Mutating a nanobody against a protein adenylyltransferase

The target, a protein adenylyltransferase or one domain of it: MEDMNKIIKILEEHMEELKKKYHVKELRLFGSFVRGEQRKKSDVDVLVEFEQPIGFFKFLELEEYLSKLLGIRVDLVSKKALKPRIGKHILKEAVRI

The starting nanobody: QVQLVESGGGLVQAGGSLRLSCAASGRTDDIRGMGWFRQAPGKEREFVAAIKWRIGIPYYADSVKGRFTISRDNAKNTVYLQMNSLKPEDTAVYYCAAVEMTLNDGKVYTTYYWGQGTQVTVSS

The predicted pose of the binder on its target:
Amino acid sequence: MEDMNKIIKILEEHMEELKKKYHVKELRLFGSFVRGEQRKKSDVDVLVEFEQPIGFFKFLELEEYLSKLLGIRVDLVSKKALKPRIGKHILKEAVRI
Amino acid sequence: QVQLVESGGGLVQAGGSLRLSCAASGRTDDIRGMGWFRQAPGKEREFVAAIKWRIGIPYYADSVKGRFTISRDNAKNTVYLQMNSLKPEDTAVYYCAAVEMTLNDGKVYTTYYWGQGTQVTVSS
């Protein structure tokens, strides 16, 4: 709870930059942090939706930027890359920022 | 360190198929993704496909979407590229790549590893 709230606050504070620089439309958290199952070395799973395509290298740059911003390794997943069946499970638990 | 070894390249006629493999060895605990890039003579190295290691979500360049399929075997630390409906313009050296991300004293470090490449030649 406290860890997730801290992550949400940091991401909210930087959302305008994320929208401008990386064309982010929306971020959501999912995975172990959302379920309260995280370990001290757990990655933070972040689902991203973009306003427009940004290319794979820029996508990796965003992942690194988010990891540095949070001080936690971010595992970034594009919503557009999800298959419908697997994506349904992720979207069911995801928490919007 | 991480070592990457590609295999499966060769000569094939247009419309044919090949399957590339890339095995990672060494200190693989922090690998976050693996993928494939290619470089044709006189051209820049370009992204082909990648897969997120833990969740297995694939990503493709537009030029190969629908024809190529990336997959992984976590137990073997191996990534595969199934290449179908090959065209002469797919001719290139294909490089396996891996991305490592570590966290040390609150700092994030990203390292990229590259294989030596495997030649794919598609004849008309």

The target's site combines a hydrophobic helical face (Phe56, Phe57, Phe59, Leu60), acidic residues (Asp43, Asp45, Glu63, Glu64, Asp75) and a stretch running from Arg73 through a strand to Ala81. The nanobody meets it with all three CDR loops and some framework. Residues are numbered sequentially along each chain, not by an antibody scheme. All structures and binding effects here are predicted by computation, not measured in a laboratory. Each round mutates the current lead, initially the starting nanobody.

1. What happens with lysine in place of Arg54 and phenylalanine in place of Tyr59? Arg54 forms salt bridges with the target's Asp45 and Asp75; Tyr59 lies against its Phe56, Phe59, Ser78 and Ala81 and hydrogen-bonds to the Ser78 backbone. The variant underperforms in silico. Lysine keeps only the Asp45 bridge, and phenylalanine keeps only the aromatic neighbors. Both mutations look conservative, but each removes a polar interaction, which probably explains the decline.

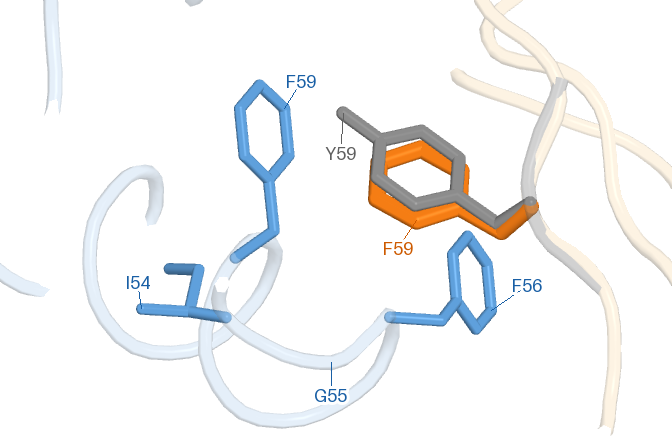
Phenylalanine (orange) in place of Tyr59 (gray) near target Phe56 and Phe59 (blue), with the old binder overlaid on the new pose. Throughout, dashed lines are the polar contacts of just the one model drawn; the discussion ignores those that don't recur across predictions.

2. How does the nanobody fare with tyrosine in place of both Pro58 and Leu103, arginine in place of Thr110 and tryptophan in place of Tyr112? On the target, Leu103 contacts Arg73 and Thr110 contacts Glu64, while Pro58 grazes Ala81 and Tyr112 grazes Leu60. The predicted effect is strongly negative. Tyr103 hydrogen-bonds to the target's Gly71 backbone, Arg110 pairs with Glu64 and Trp112 rests on Leu60. These gains do not explain the result, though Tyr59's lost bond to target Ser78 may contribute.

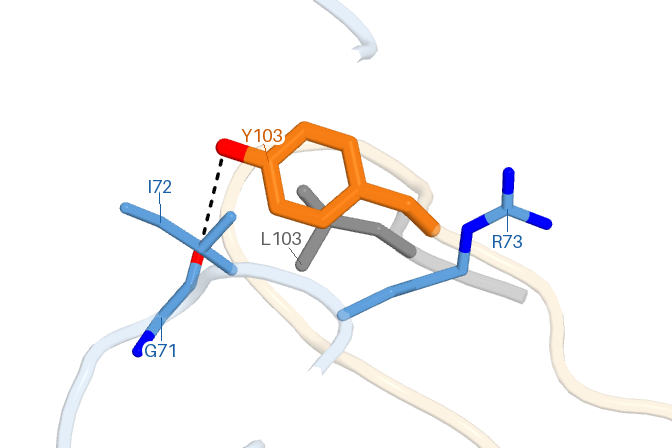
Tyrosine in place of Leu103, beside target Gly71, Ile72 and Arg73.

3. What about tyrosine in place of Lys52, lysine in place of both Ile55 and Tyr112, and leucine in place of Gly106? Lys52 bridges the target's Glu63 and Asp75 and bonds to its Leu76 backbone, Ile55 touches its Phe30 and Val77, and the other two make only glancing contact. By the model, binding is far less likely. No reliable placement emerges. Removing a positive charge from between two acids is a plausible cause, but it is not tested alone.

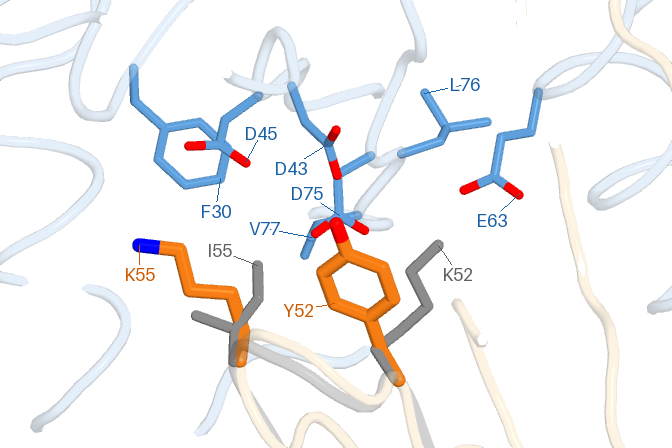
Tyrosine in place of Lys52 and lysine in place of Ile55, overlaid on the earlier pose near target Phe30, Glu63 and Asp75.

4. What follows from aspartate in place of Ile57 and isoleucine in place of Leu103? Ile57 sits against the target's Val77, Ala81 and Leu82, and Leu103 against its Arg73. This pair underperforms badly in silico, and its position on the target is uncertain. A likely reason is the cost of pressing a charged carboxylate onto a nonpolar patch.

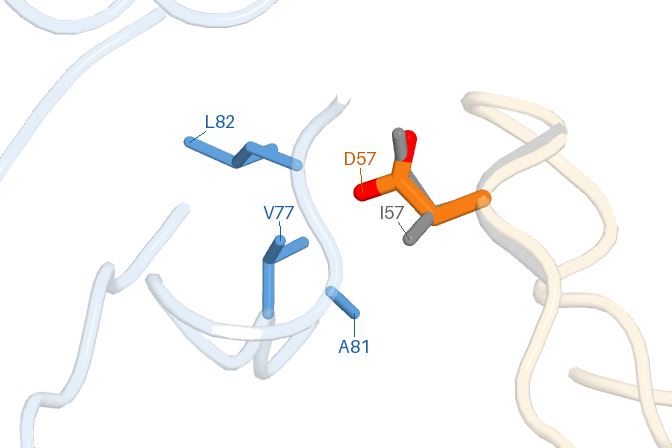
Aspartate in place of Ile57, overlaid on the earlier pose near target Val77, Ala81 and Leu82.

5. What is the effect of tyrosine in place of Asp30 and glutamate in place of Met101? Asp30 pairs with the target's Arg73, and Met101 lies across its Glu63, Ser67 and Arg73. The predicted effect is negative. Tyr30 hardly reaches Arg73. Glu101 keeps a backbone bond to that residue and hydrogen-bonds to Ser67, but sits close to Glu63. The lost salt bridge and the repulsion between acids may both count.

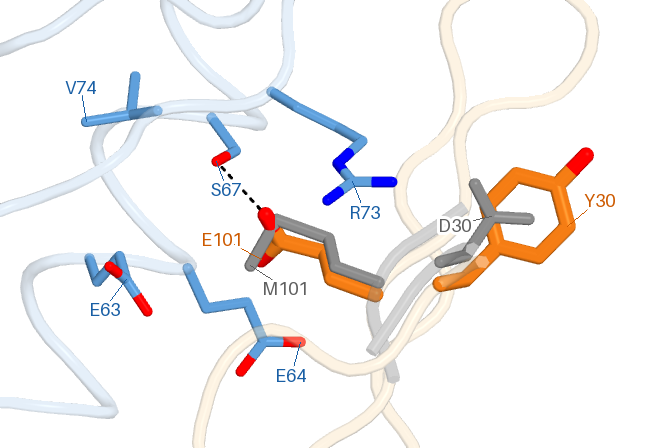
Glutamate in place of Met101 and tyrosine in place of Asp30, near target Glu63, Ser67 and Arg73.

6. How do valine in place of Ile57 and isoleucine in place of Tyr112 compare with the current lead? Ile57 covers the target's Val77, Ala81 and Leu82, while Tyr112 only brushes its Leu60. The variant is much less likely to bind, by the model. The nanobody shifts: Ile112 reaches target Phe57, Val57 has no stable partner, and the binder's Asp30, Arg32 and Arg54 each lose a salt bridge. Those losses probably matter, but the contacts do not reveal what causes the shift.

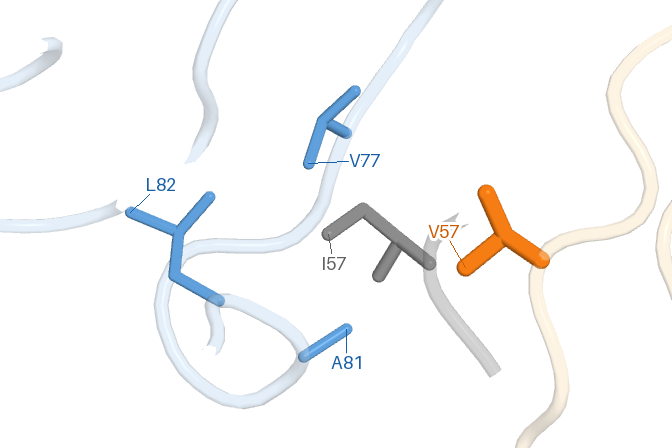
Valine in place of Ile57, with target Val77, Ala81 and Leu82.

7. What comes of tyrosine in place of Arg54 and serine in place of Val108? Arg54 engages the target's Asp45 and Asp75, and Val108 rests on its Ser67 and Lys68. The predicted effect is large and negative. Tyr54 finds no lasting contact, and Ser108 only skims the helix. As in round 1, disturbing the pairing with the aspartates looks costly, although reduced packing at 108 may share the blame.

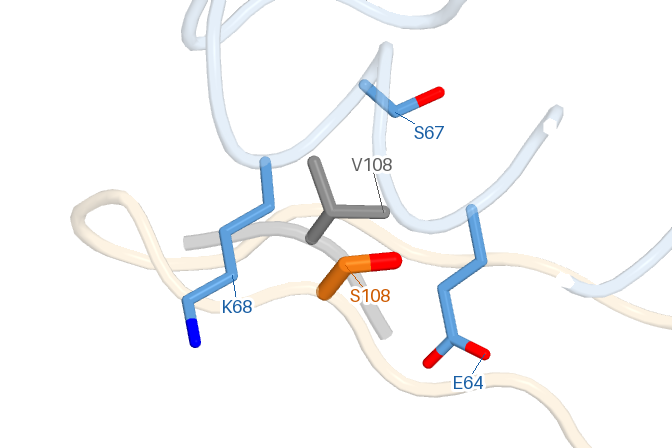
Serine in place of Val108, near target Glu64, Ser67 and Lys68.

8. What if the binder has glutamine in place of Asp30, lysine in place of Arg32, phenylalanine in place of Tyr59 and arginine in place of Tyr112? On the target, Asp30 pairs with Arg73, Arg32 with Asp43 and Asp75, Tyr59 bonds to Ser78, and Tyr112 grazes Leu60. The design underperforms by a wide margin in silico, with no dependable pose. Losing the Asp30 charge and the Tyr59 hydroxyl together may remove too many polar anchors.

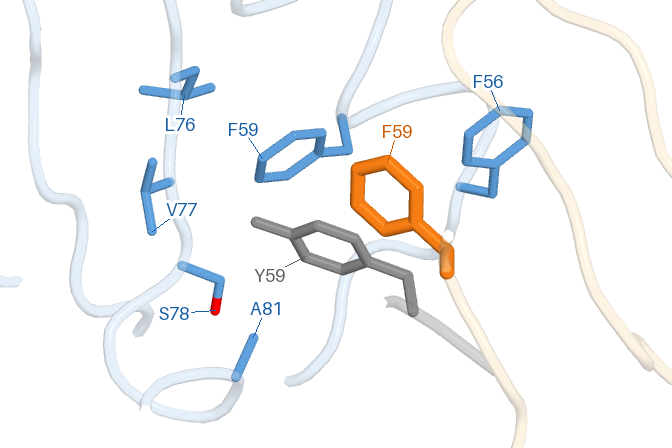
Phenylalanine in place of Tyr59, with target Phe56, Phe59 and Ser78.

9. What happens with valine in place of Ile57 and glutamate in place of Pro58? Ile57 contacts the target's Val77, Ala81 and Leu82, and Pro58 just reaches its Ala81. The variant outperforms in silico and becomes the current lead. Val57 retains Val77 and Ala81, while Glu58 forms a salt bridge with target Lys83. That bridge may help, though neither mutation is isolated. Valine at 57, also present in round 6, is evidently tolerable in this company.

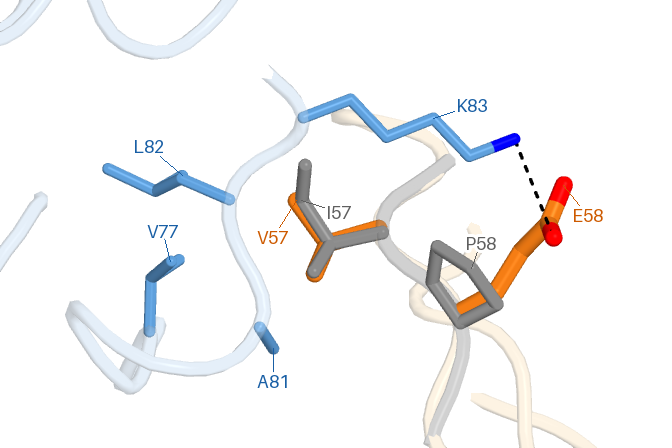
Valine in place of Ile57 and glutamate in place of Pro58, near target Val77, Ala81 and Lys83.

10. How does the current lead respond to isoleucine in place of both Arg32 and Tyr112, tryptophan in place of Tyr59 and threonine in place of Leu103? Arg32 bridges the target's Asp43 and Asp75, Tyr59 meets its Phe56, Phe59, Ala81 and Ser78 backbone, Leu103 touches its Arg73, and Tyr112 makes little contact. Binding becomes far less likely, by the model, and no trustworthy arrangement is found. Tryptophan may fit the tyrosine's niche poorly, but four simultaneous mutations leave the cause open.

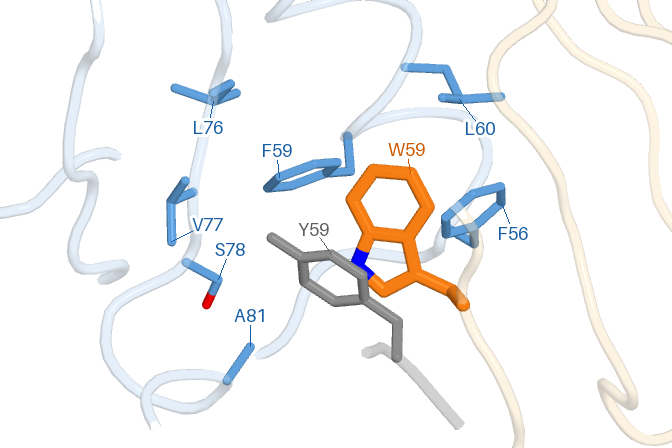
Tryptophan in place of Tyr59, with target Phe56, Phe59, Ser78 and Ala81.

11. What about arginine in place of Tyr59 and phenylalanine in place of Thr102? Tyr59 links the target's aromatic patch to its Ser78 backbone, whereas Thr102 scarcely meets its Arg73. The predicted effect is sharply negative. Arg59 still touches target Phe56 but bonds to the backbone of target Ile54, giving up Phe59, Ser78 and Ala81. Phe102 stays marginal, so the missing tyrosine is the likelier cause.

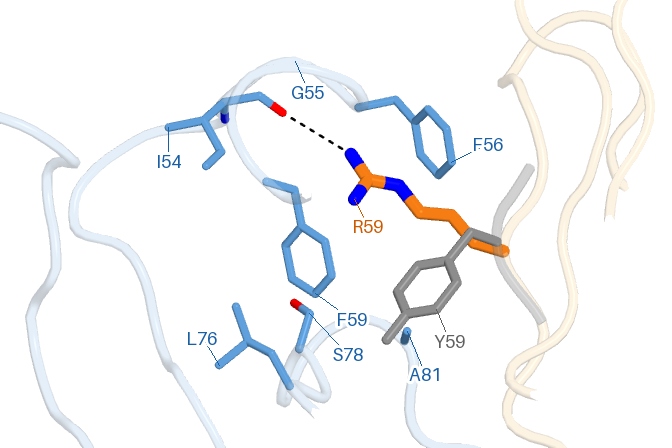
Arginine in place of Tyr59, with target Ile54, Phe56 and Ser78.

12. What results from leucine in place of Ile55 and methionine in place of Tyr112? Ile55 leans on the target's Phe30, and Tyr112 skims its Leu60 and Glu64. The predicted effect is positive, and both mutations carry forward. Leu55 keeps Phe30, and Met112 settles against target Phe57. Nearby, the binder's Val99 gains contact with Leu60, and its Thr110 hydrogen-bonds to Glu64. A closer fit along this helix is a reasonable explanation.

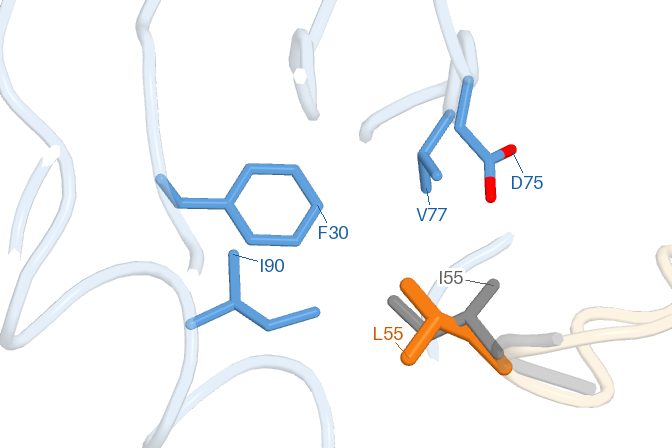
Leucine in place of Ile55, near target Phe30 and Val77.

13. How does the binder fare with methionine in place of Arg32, threonine in place of Gly33 and isoleucine in place of both Asn104 and Val108? Arg32 now pairs with the target's Asp43 but sits near its like-charged Arg73. Val108 touches target Ser67, and the other two have no steady partners. By the model, this variant is more likely to bind, and it becomes the current lead. Met32 lies against the target's Arg73 and Asp75, Ile108 spans its Ser67, Lys68 and Arg73, Thr33 brushes its Phe56, and Ile104 remains free. Less repulsion and broader packing may outweigh the lost bridge, but no single mutation can take the credit.

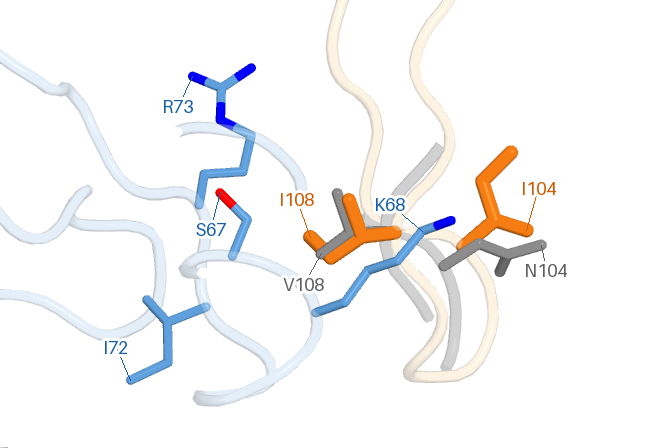
Isoleucine in place of both Val108 and Asn104, with target Ser67, Lys68 and Arg73.

14. What does serine in place of both Asp29 and Thr102 do? Neither original residue touches the target consistently. The predicted effect is about neutral, so the current lead stays. Ser29 remains unengaged and Ser102 only grazes target Arg73, suggesting that these side chains contribute little.

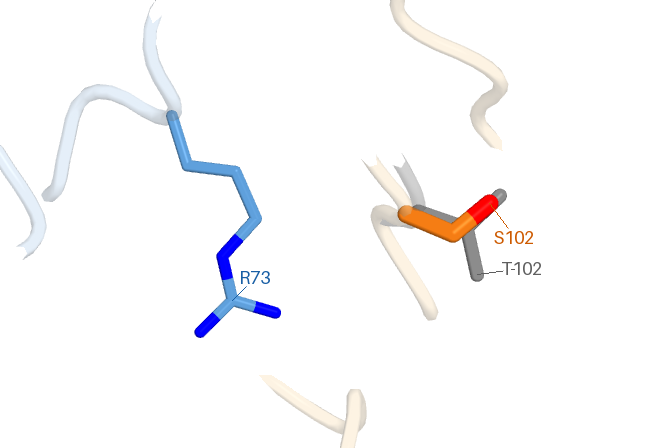
Serine in place of Thr102, near target Arg73.

15. What follows from lysine in place of Met32 and isoleucine in place of Met112? Met32 contacts the target's Arg73 and Asp75, and Met112 its Phe57. The variant roughly ties in silico and is not adopted. Ile112 keeps Phe57, while Lys32 bridges target Asp43 and Asp75 but brings positive charge back beside Arg73. Attraction and repulsion may offset each other here.

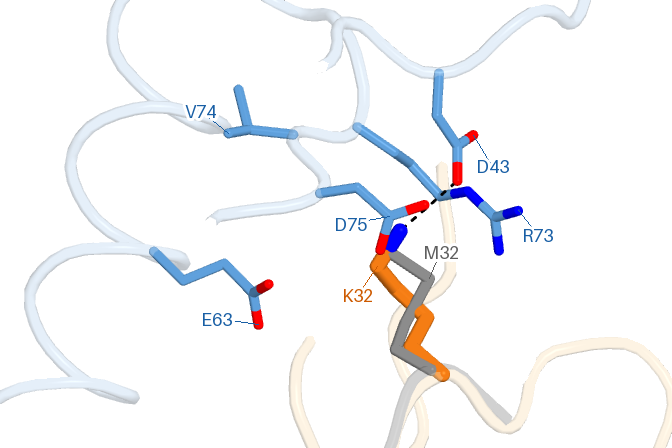
Lysine in place of Met32, near target Asp43, Arg73 and Asp75.

16. What if CDR2 has glycine in place of Ala50, serine in place of Lys52, asparagine in place of Arg54 and arginine in place of Tyr59? Ala50 and Tyr59 both touch the target's Phe56, Tyr59 bonds to its Ser78, and the two basic residues hold its Asp45, Glu63 and Asp75. The design underperforms heavily in silico. It docks differently, with Ser52 and Asn54 at target Glu64, Arg59 on Phe56 and Leu60, and Gly50 hardly in contact. The original salt bridges and tyrosine probably help set the loop's position.

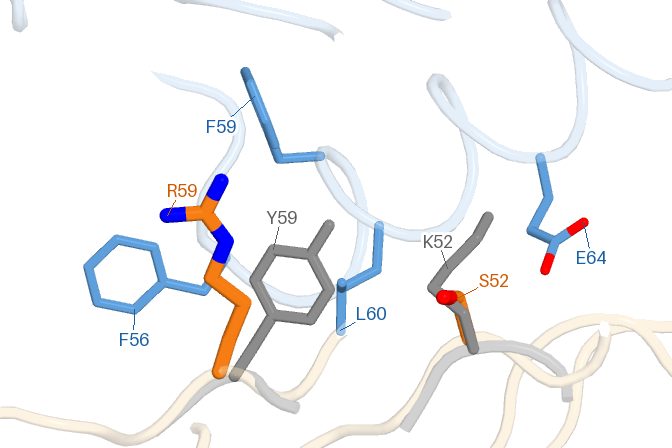
Arginine in place of Tyr59 and serine in place of Lys52 near target Phe56, Leu60 and Glu64, with the old binder overlaid on the new pose.

17. What is the effect of proline in place of Glu58 and isoleucine in place of Met112? Glu58 pairs with the target's Lys83, and Met112 rests on its Phe57. Binding is about equally likely, by the model, and the current lead stands. Pro58 only brushes target Ala81, and Ile112 skims Phe57 and Leu60. The thinner contacts do not explain the tie, which suggests that the Lys83 bridge is dispensable in this background.

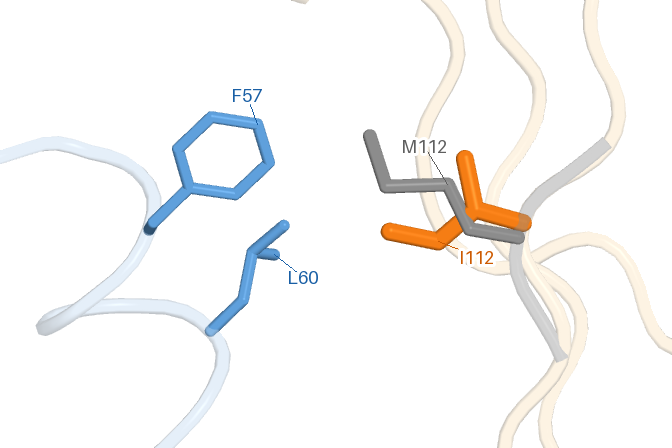
Isoleucine in place of Met112, near target Phe57 and Leu60.

The best design comes from round 13 and far outperforms the start in silico, with a confidently predicted interface. It carries Met32, Thr33, Leu55, Val57, Glu58, Ile104, Ile108 and Met112.

Its sequence: QVQLVESGGGLVQAGGSLRLSCAASGRTDDIMTMGWFRQAPGKEREFVAAIKWRLGVEYYADSVKGRFTISRDNAKNTVYLQMNSLKPEDTAVYYCAAVEMTLIDGKIYTTMYWGQGTQVTVSS

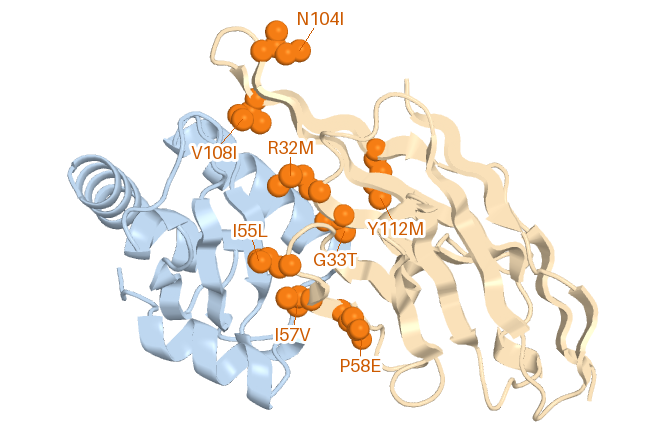
The final complex, with the target pale blue, the binder pale orange and the side chains that differ from the start as orange spheres.

The predictions favor a binder anchored through CDR2. Lys52 and Arg54 supply positive charge to the target's Asp45, Glu63 and Asp75, while Tyr59 offers a ring to its Phe56 and Phe59 and a hydroxyl to its Ser78 backbone. Every variant replacing one of these anchors underperforms, although always alongside other mutations. Around target Arg73, the model favors keeping the binder's Asp30 and Met101.

Beyond these anchors, it favors moderately sized hydrophobic side chains: at binder position 55 for target Phe30, at 57 for Val77 and Ala81, at 108 for Ser67 and Lys68, and at 112 for Phe57. The binder's Phe37, Phe47, Ala50, Val99 and Trp114 complete the cover of the hydrophobic helical face. Positions 32 and 58 appear more permissive, accepting methionine or lysine and glutamate or proline, respectively. The predictions argue against placing charge on the target's nonpolar patches, setting an acid beside its Glu63, or giving up the CDR2 anchors for extra contacts elsewhere.